# Shaping a minibinder against a bacterial mRNA interferase

The starting design is a 73-residue minibinder that rests two helices against its target, a bacterial mRNA interferase.

Target sequence: MIRGNIYQANLDPTQDSEQAGRRPVVIVSRDGINRSSPVVVVVPITKFTRNKKIYPSHHLVKANDDNGLTQDSIVKCEQIRAISKSRLSRKWGSLSKEDLAHVDAALKIVLSLK

Starting binder: GRRPLSPEEREQVENAKEILAIQRRISSARLALAGGSPAARRAYRRAMRRMLRLYRKGLGPELYAVFEEEVNS

A model of the two together, with the target as the first chain:
């Protein structure tokens, strides 16, 4: 389990406007945490549709064989969550270094990092 | 005083502290987006309690005691 990998996750139960359901997530916690912690930090991925507005907290990812996404998708960084590893199941694939760098930029916006 | 931790035990405690700090940032960001509403504050407290319970299970009682003391210091 390494940063940038995409896994299937069960995000239920949720609260308020949190992203819910079974869906892909990208691991954004560092590899040392991913190796030894019962908890990891993830960002949910949703399908892109032309009628959805894209915000600075989002990153649009093109589907490809390496990431395992079946269609173009949005990484919704404002929905970042720390979750138990037990919520993760099969690996879908991995984000490219370029896509992960864009996710990092969106996370800086969401978390007010410099 | 406190007994010396093994390098592996020290890593476990440091990882727990880092994840808790990340959870605090996530919860604070969500609270700010909700305008500090009572519902958002309740959700924040629930998230923090849930996270601490996961670490109590994962660390065991001795490491959890070290972790809890360091977090509250």
């Amino acid at each position: 389990m390494i940063r940038g990998n995409i896994y299937q996750a069960n995000l239920d139960p949720t609260q308020d406007s949190e992203q819910a359901g079974r869906r892909p997530v990208v691991i954004v916690s560092r590899d040392g945490i991913n190796r030894s912690s019962p908890v990891v930090v993830v960002v949910p991925i949703t399908k892109f549709t032309r009628n959805k507005k894209i915000y600075p907290s989002h990153h649009l990812v093109k589907a490809n064989d390496d990431n395992g996404l079946t269609q173009d998708s949005i990484v919704k960084c404002e929905q970042i969550r720390a979750i138990s590893k037990s919520r993760l199941s099969r690996k879908w694939g991995s984000l490219s270094k370029e896509d992960l760098a864009h996710v990092d930029a969106a996370l800086k916006i969401v978390l007010s990092l410099k | 005083g406190r007994r010396p931790l093994s390098p592996e035990e020290r890593e476990q405690v440091e990882n727990a502290k880092e994840i808790l700090a990340i959870q605090r940032r996530i919860s604070s960001a969500r609270l700010a987006l909700a305008g500090g509403s009572p519902a958002a504050r309740r959700a924040y407290r629930r998230a923090m309690r849930r996270m601490l319970r996961l670490y109590r299970k994962g660390l065991g009682p001795e490491l959890y005691a070290v972790f809890e003391e360091e977090v509250n210091s």

On helix 1, the binder's Asn15 and Glu18 make polar contacts with target Arg30, while Ile19, Ile22 and Ile26 cover a stretch that includes target Ile33, Val39, Val41 and Ile80. On helix 2, the binder's Met51, Leu54 and Tyr55 gather around target Val39. Residues belong to the binder unless marked as the target's.

Every structure and binding outcome here is a model's prediction, and none is a laboratory finding.

## Candidate 1

Problem: What happens when we mutate Ala29 to Val on helix 1?

Solution: The modelled interface improves greatly, and this becomes the current lead. Alanine only grazes target Val110, whereas valine rests against target Leu111, probably giving a snugger nonpolar fit. Other contacts shift too: Arg25 gains a hydrogen bond to the backbone of target Ser112, and Arg46 a salt bridge to target Asp16.

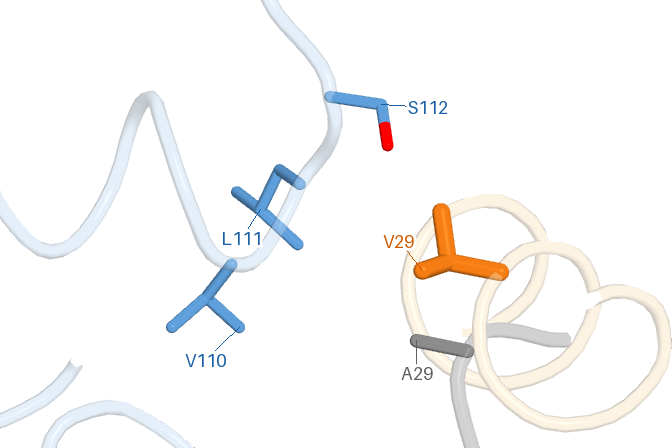
Ala29 to Val beside target Val110, Leu111 and Ser112, with the old side chain gray, the new one orange and target residues blue. Here and below, any dashes link polar atoms that lie close in one sampled model; the discussion ignores those that don't recur across predictions.

## Candidate 2

Problem: How does the lead respond to Tyr55 to His on helix 2?

Solution: It becomes a far poorer predicted binder, so the mutation is set aside. Tyrosine hydrogen-bonds to target Ser37 and covers target Pro38 and Val39. The variant has no reliable placement; perhaps the smaller ring cannot replace those contacts in this setting.

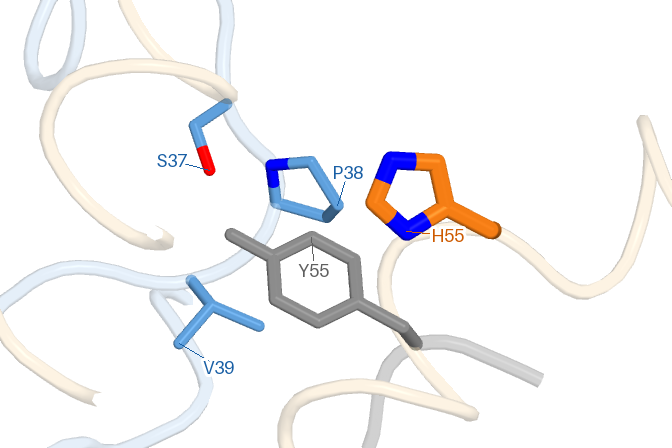
Tyr55 to His, overlaid on the earlier pose, near target Ser37, Pro38 and Val39.

## Candidate 3

Problem: What about pairing Glu14 to Arg on helix 1 with Gly58 to Phe on helix 2?

Solution: The calculation strongly disfavors the pair, and the lead stands. Glu14 has no lasting target contact, and Gly58 just brushes target Pro38. With two mutations and no dependable model of the complex, this candidate cannot separate reversed charge from added bulk.

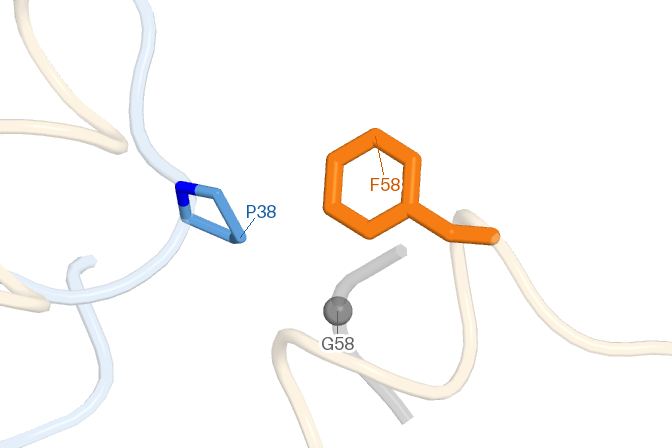
Gly58 to Phe, overlaid on the earlier pose, beside target Pro38.

## Candidate 4

Problem: Suppose we change Arg30 to Ala and Arg50 to Lys, one on each helix. What follows?

Solution: This candidate comes out far behind in the prediction. Alanine loses Arg30's hydrogen bonds to the backbone of target Glu78 and Ile80. Position 50 trades a salt bridge with target Glu18 for one with target Asp12. The missing backbone bonds are a plausible cost, though neither mutation is isolated.

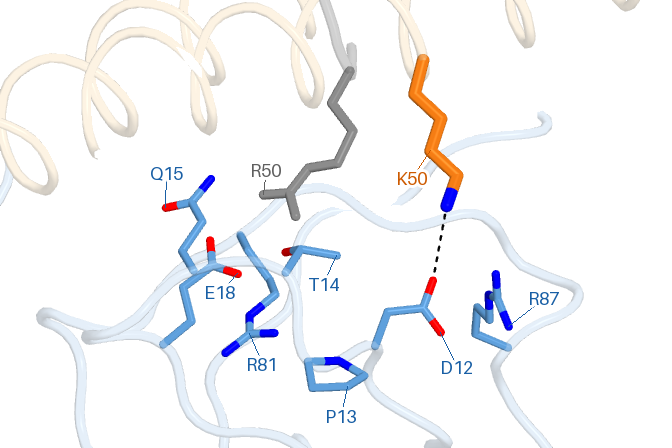
Arg50 to Lys among target residues including Asp12, Gln15, Glu18, Arg81 and Arg87.

## Candidate 5

Problem: What does Asn15 to Ala do on helix 1?

Solution: The prediction is essentially unchanged, and the lead keeps asparagine. Alanine gives up hydrogen bonds to target Arg30 and Ser36 but still touches target Ile33. Those bonds may bring little net benefit, since polar groups can also bond to water.

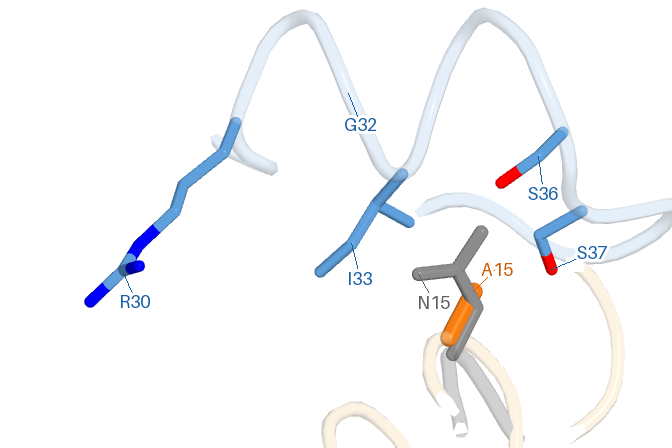
Asn15 to Ala near target Arg30, Ile33 and Ser36.

## Candidate 6

Problem: Arg25 to Lys exchanges one positive side chain for another on helix 1. How does it fare?

Solution: The modelled interface deteriorates sharply. Arg25 lies against target Leu111 and hydrogen-bonds to the backbone of target Leu111 and Ser112, while the lysine variant cannot be placed with confidence. Arginine's reach and multiple hydrogen-bond donors seem to matter beyond its charge.

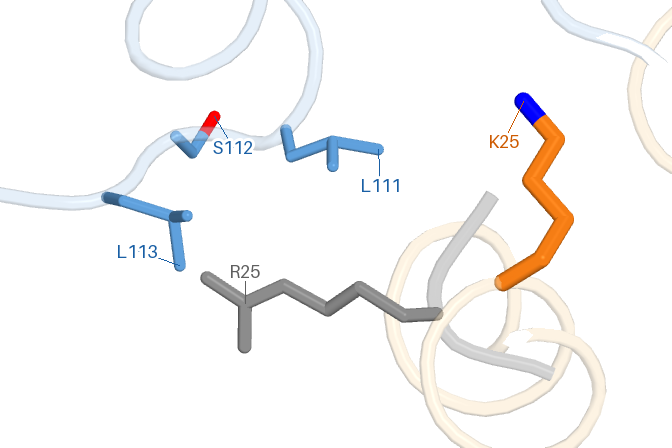
Arg25 to Lys, overlaid on the earlier pose, by target Leu111, Ser112 and Leu113.

## Candidate 7

Problem: Where do Val29 to Phe and, on helix 2, Arg46 to Asn take us?

Solution: They give a poorer predicted binder and are dropped. Phenylalanine meets target Glu78 and Val110 in place of target Leu111, and asparagine loses the salt bridge to target Asp16. Arg25 also loses contacts. The ring may disturb that corner, but either mutation could be responsible.

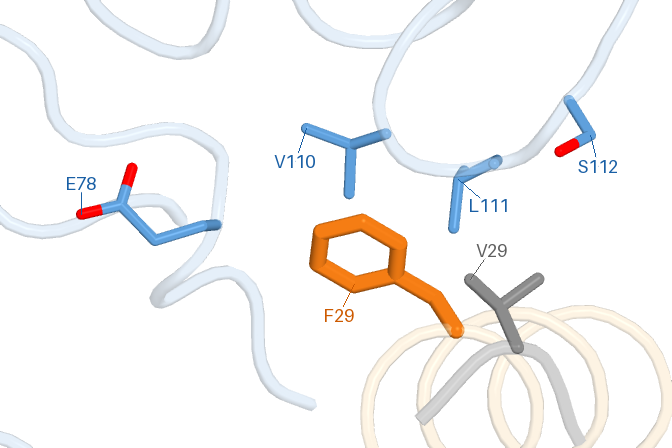
Val29 to Phe with target Glu78, Val110, Leu111 and Ser112.

## Candidate 8

Problem: What would you expect from Glu18 to Trp on the binder's first helix?

Solution: It falls far behind in the prediction. Glutamate forms a salt bridge with target Arg30 and leans on target Ile33; the variant finds no convincing binding arrangement. A bulky neutral ring cannot supply that charge pairing, which may explain the loss.

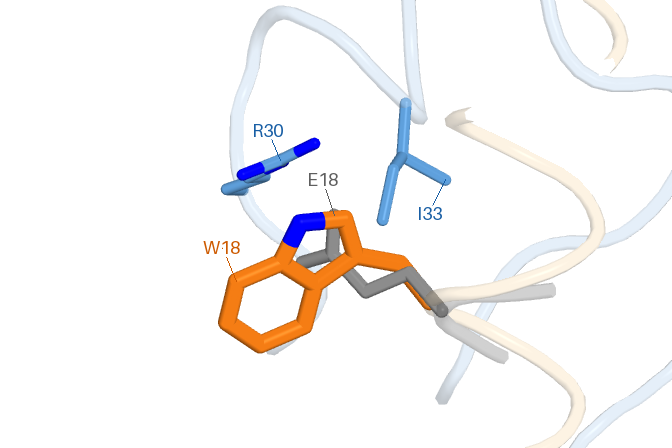
Glu18 to Trp beside target Arg30 and Ile33.

## Candidate 9

Problem: How does helix 2 take Arg46 to Thr together with Arg50 to Thr?

Solution: The pair is heavily disfavored by the calculation. The arginines form salt bridges with target Asp16 and Glu18, respectively, and neither threonine keeps a stable contact. Short neutral side chains probably cannot reach this acidic stretch, although each mutation's share is unknown.

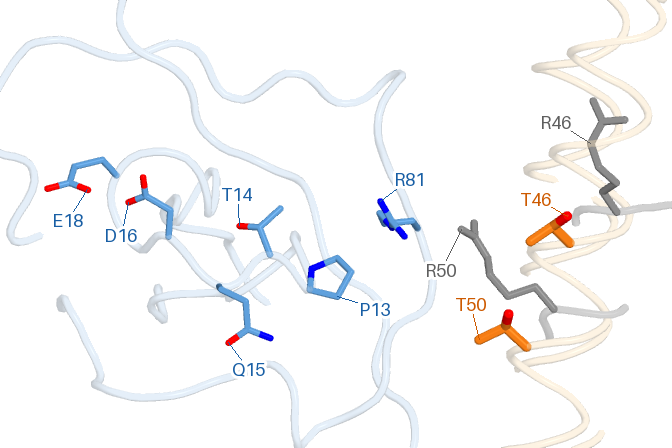
Arg46 to Thr and Arg50 to Thr near target Gln15, Asp16, Glu18 and Arg81.

## Candidate 10

Problem: What happens when Asn15 to Ala and Tyr55 to His are made together?

Solution: The result is a better predicted binder, and both mutations join Val29 in the current lead. Ala15 gives up hydrogen bonds but nestles against target Ile33, Ser36 and Ser37, while His55 retains contact with target Val39. Ile19 now reaches target Val40, and Met51 meets target Ala82.

Separately, one mutation is neutral and the other strongly disfavored. Together they may let the helices settle differently, a reminder that effects need not add up.

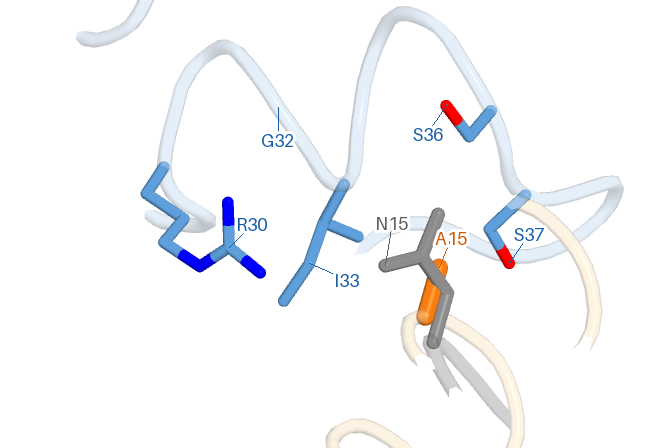
Asn15 to Ala with target Arg30, Ile33, Ser36 and Ser37.

## Candidate 11

Problem: What does Gly58 to Phe do alone in this lead?

Solution: Predicted binding is much poorer, so glycine stays. Gly58 sits at the edge of contact with target Pro38, and the variant yields no trustworthy pose. There may simply be no room for a ring here.

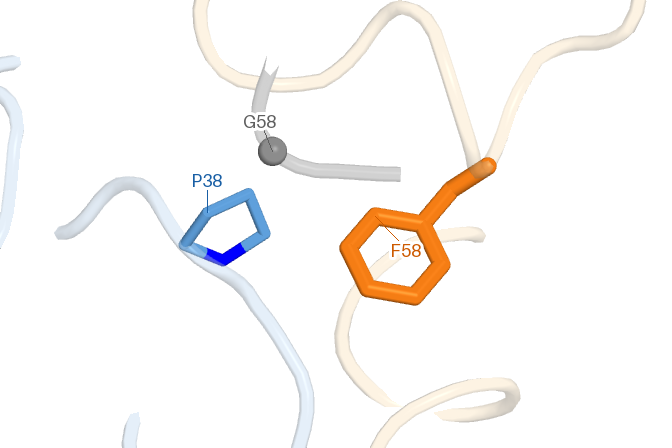
Gly58 to Phe, superimposed on the earlier pose, next to target Pro38.

## Candidate 12

Problem: And what does Glu14 to Arg do alone?

Solution: It comes out ahead in the prediction and joins the current lead. Glutamate has no persistent partner, and arginine lies near target Arg30, a like charge, so the contacts do not explain the gain. In hindsight, Phe58 is the likelier problem in candidate 3.

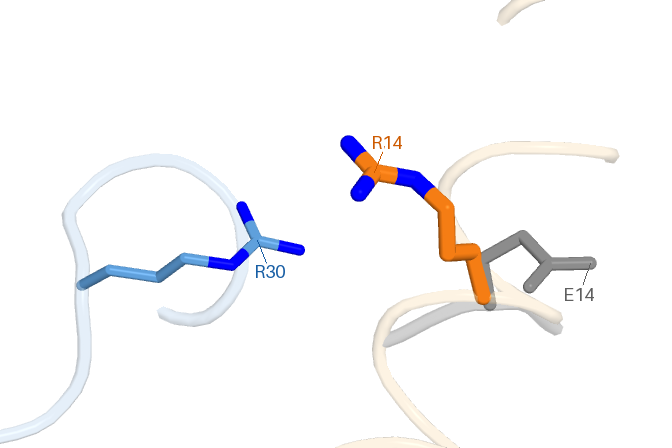
Glu14 to Arg near target Arg30.

## Candidate 13

Problem: What comes of Ile19 to Trp on helix 1 plus Leu54 to Ile on helix 2?

Solution: The modelled interface deteriorates greatly, and neither is kept. In the lead, Ile19 fits against target Ile33, Val39 and Val40, and Leu54 also meets target Val39. The variant's placement is uncertain. Either added bulk or altered branching could upset this nonpolar cluster.

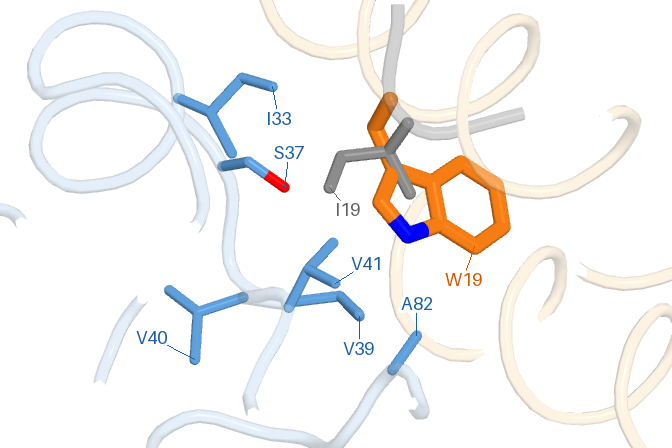
Ile19 to Trp among target residues including Ile33, Val39, Val40 and Val41.

## Candidate 14

Problem: How does Arg46 to Leu on helix 2 compare with the lead?

Solution: The two are about level in the calculation, and the lead is retained. In this lead Arg46 no longer pairs with target Asp16 and only skims target Gln15, as does leucine. There appears to be little to lose.

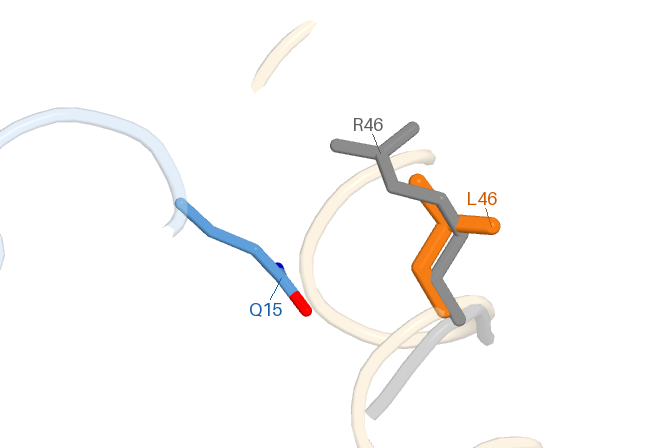
Arg46 to Leu beside target Gln15.

## Candidate 15

Problem: What is the effect of Gln23 to Met on helix 1?

Solution: It makes a far poorer predicted binder. Glutamine scarcely reaches target Ala82, whereas methionine presses against target Val41, Arg81 and Ala82. However, Ile19 loses target Val40, Ile22 loses target Val41, and Arg25 loses its hydrogen bond to target Leu111. The new packing seems to displace more useful contacts.

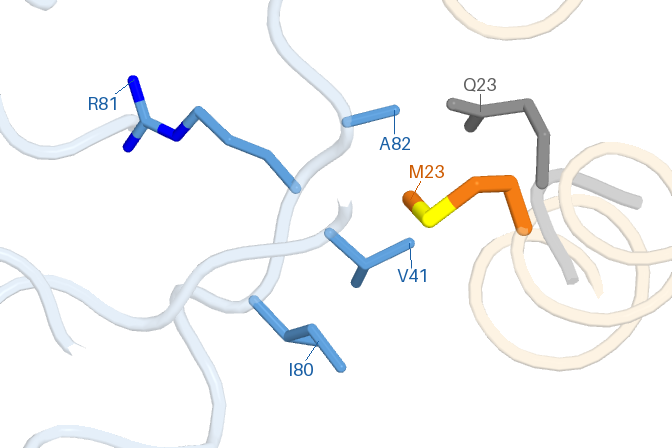
Gln23 to Met with target Val41, Ile80, Arg81 and Ala82.

## Candidate 16

Problem: What if we mutate Arg46 to Gln?

Solution: The prediction hardly moves, and arginine remains. Glutamine turns a glancing contact with target Gln15 into a hydrogen bond, which probably does little more than replace bonds to water.

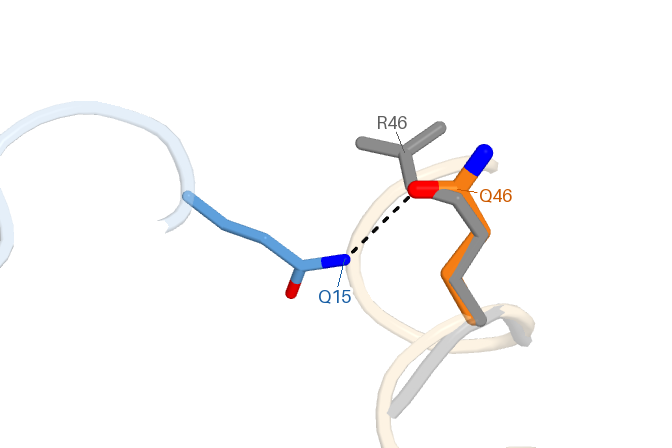
Arg46 to Gln beside target Gln15.

## Candidate 17

Problem: One turn along helix 2, how does Arg50 to Ser fare?

Solution: The calculation disfavors it. In this lead Arg50 hydrogen-bonds to the backbone of target Ala82, while serine holds no contact, presumably being too short. Leu54 gains a contact with target Ile83, apparently without making up the difference.

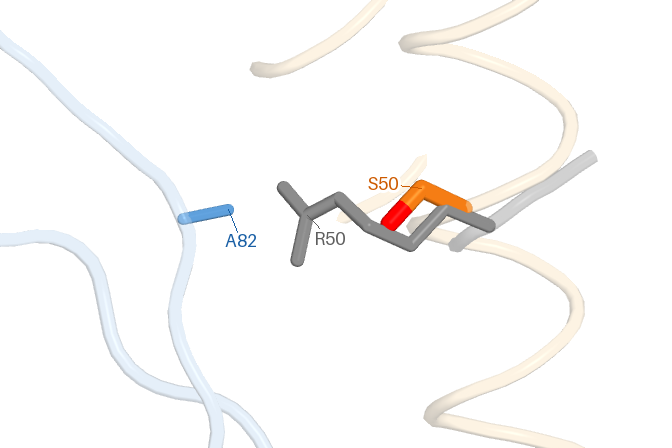
Arg50 to Ser near target Ala82.

## Candidate 18

Problem: What do Glu11 to Leu and Ile26 to Trp do together on helix 1?

Solution: They leave the candidate far behind in the prediction. Glu11 only brushes target Ser36, whereas Ile26 sits against target Ile80. No reliable complex emerges. Crowding by tryptophan is a reasonable suspicion, though untested separately.

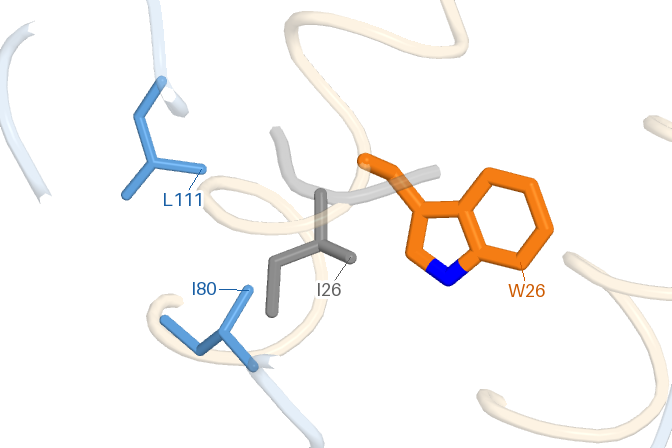
Ile26 to Trp, overlaid on the earlier pose, with target Ile80 and Leu111.

## Candidate 19

Problem: What follows from Ile19 to Tyr alone?

Solution: The mutation is strongly disfavored by the calculation, and the lead stands. Isoleucine contacts target Ile33, Val39 and Val40, while the tyrosine variant has no well-defined pose. Consistent with candidate 13, this patch seems to suit a compact aliphatic side chain better than a large ring.

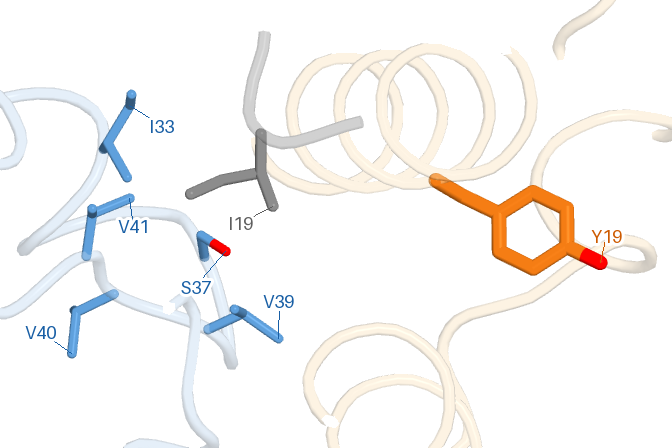
Ile19 to Tyr, overlaid on the earlier pose, near target Ile33, Val39, Val40 and Val41.

## What this target wants from a binder

The best design is candidate 12, which carries Glu14 to Arg, Asn15 to Ala, Ala29 to Val and Tyr55 to His. It is a far better predicted binder than the start, with a confidently modelled interface.

Final binder: GRRPLSPEEREQVRAAKEILAIQRRISSVRLALAGGSPAARRAYRRAMRRMLRLHRKGLGPELYAVFEEEVNS

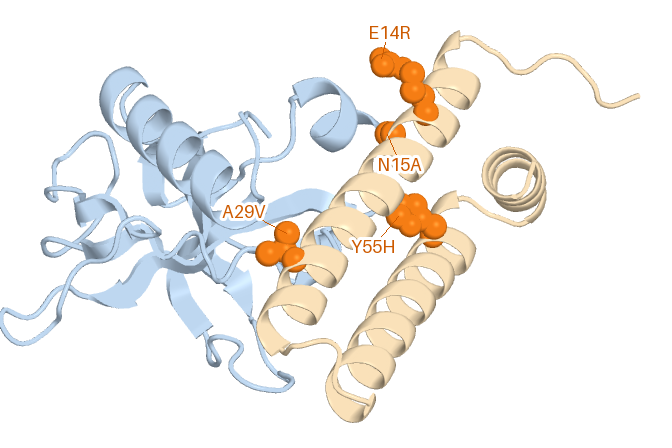
The whole final complex, with the target pale blue, the binder pale orange and side chains that differ from the start as orange spheres.

The predictions favor a core of medium-sized nonpolar side chains. Ile19 and Ile22 cover target Ile33 and the target strand from Val39 to Val41, Ile26 meets target Ile80, and Val29 meets target Leu111. From helix 2, Met51 and Leu54 close around target Val39.

Around that core, they favor Glu18 paired with target Arg30, and long arginines that reach the target's backbone: Arg25, Arg50 and, on less direct evidence, the binder's Arg30. Ala15 and His55 are favored as a pair, and Arg14 for reasons the contacts leave open. Position 46 accepts arginine, leucine or glutamine about equally.

The calculations argue against large rings at positions 18, 19 and 58, and possibly at 26 and 29, where rings appear only alongside other mutations. They also disfavor shortening the arginines that bond to backbone, and methionine at position 23, whose added contacts appear to come at its neighbors' expense.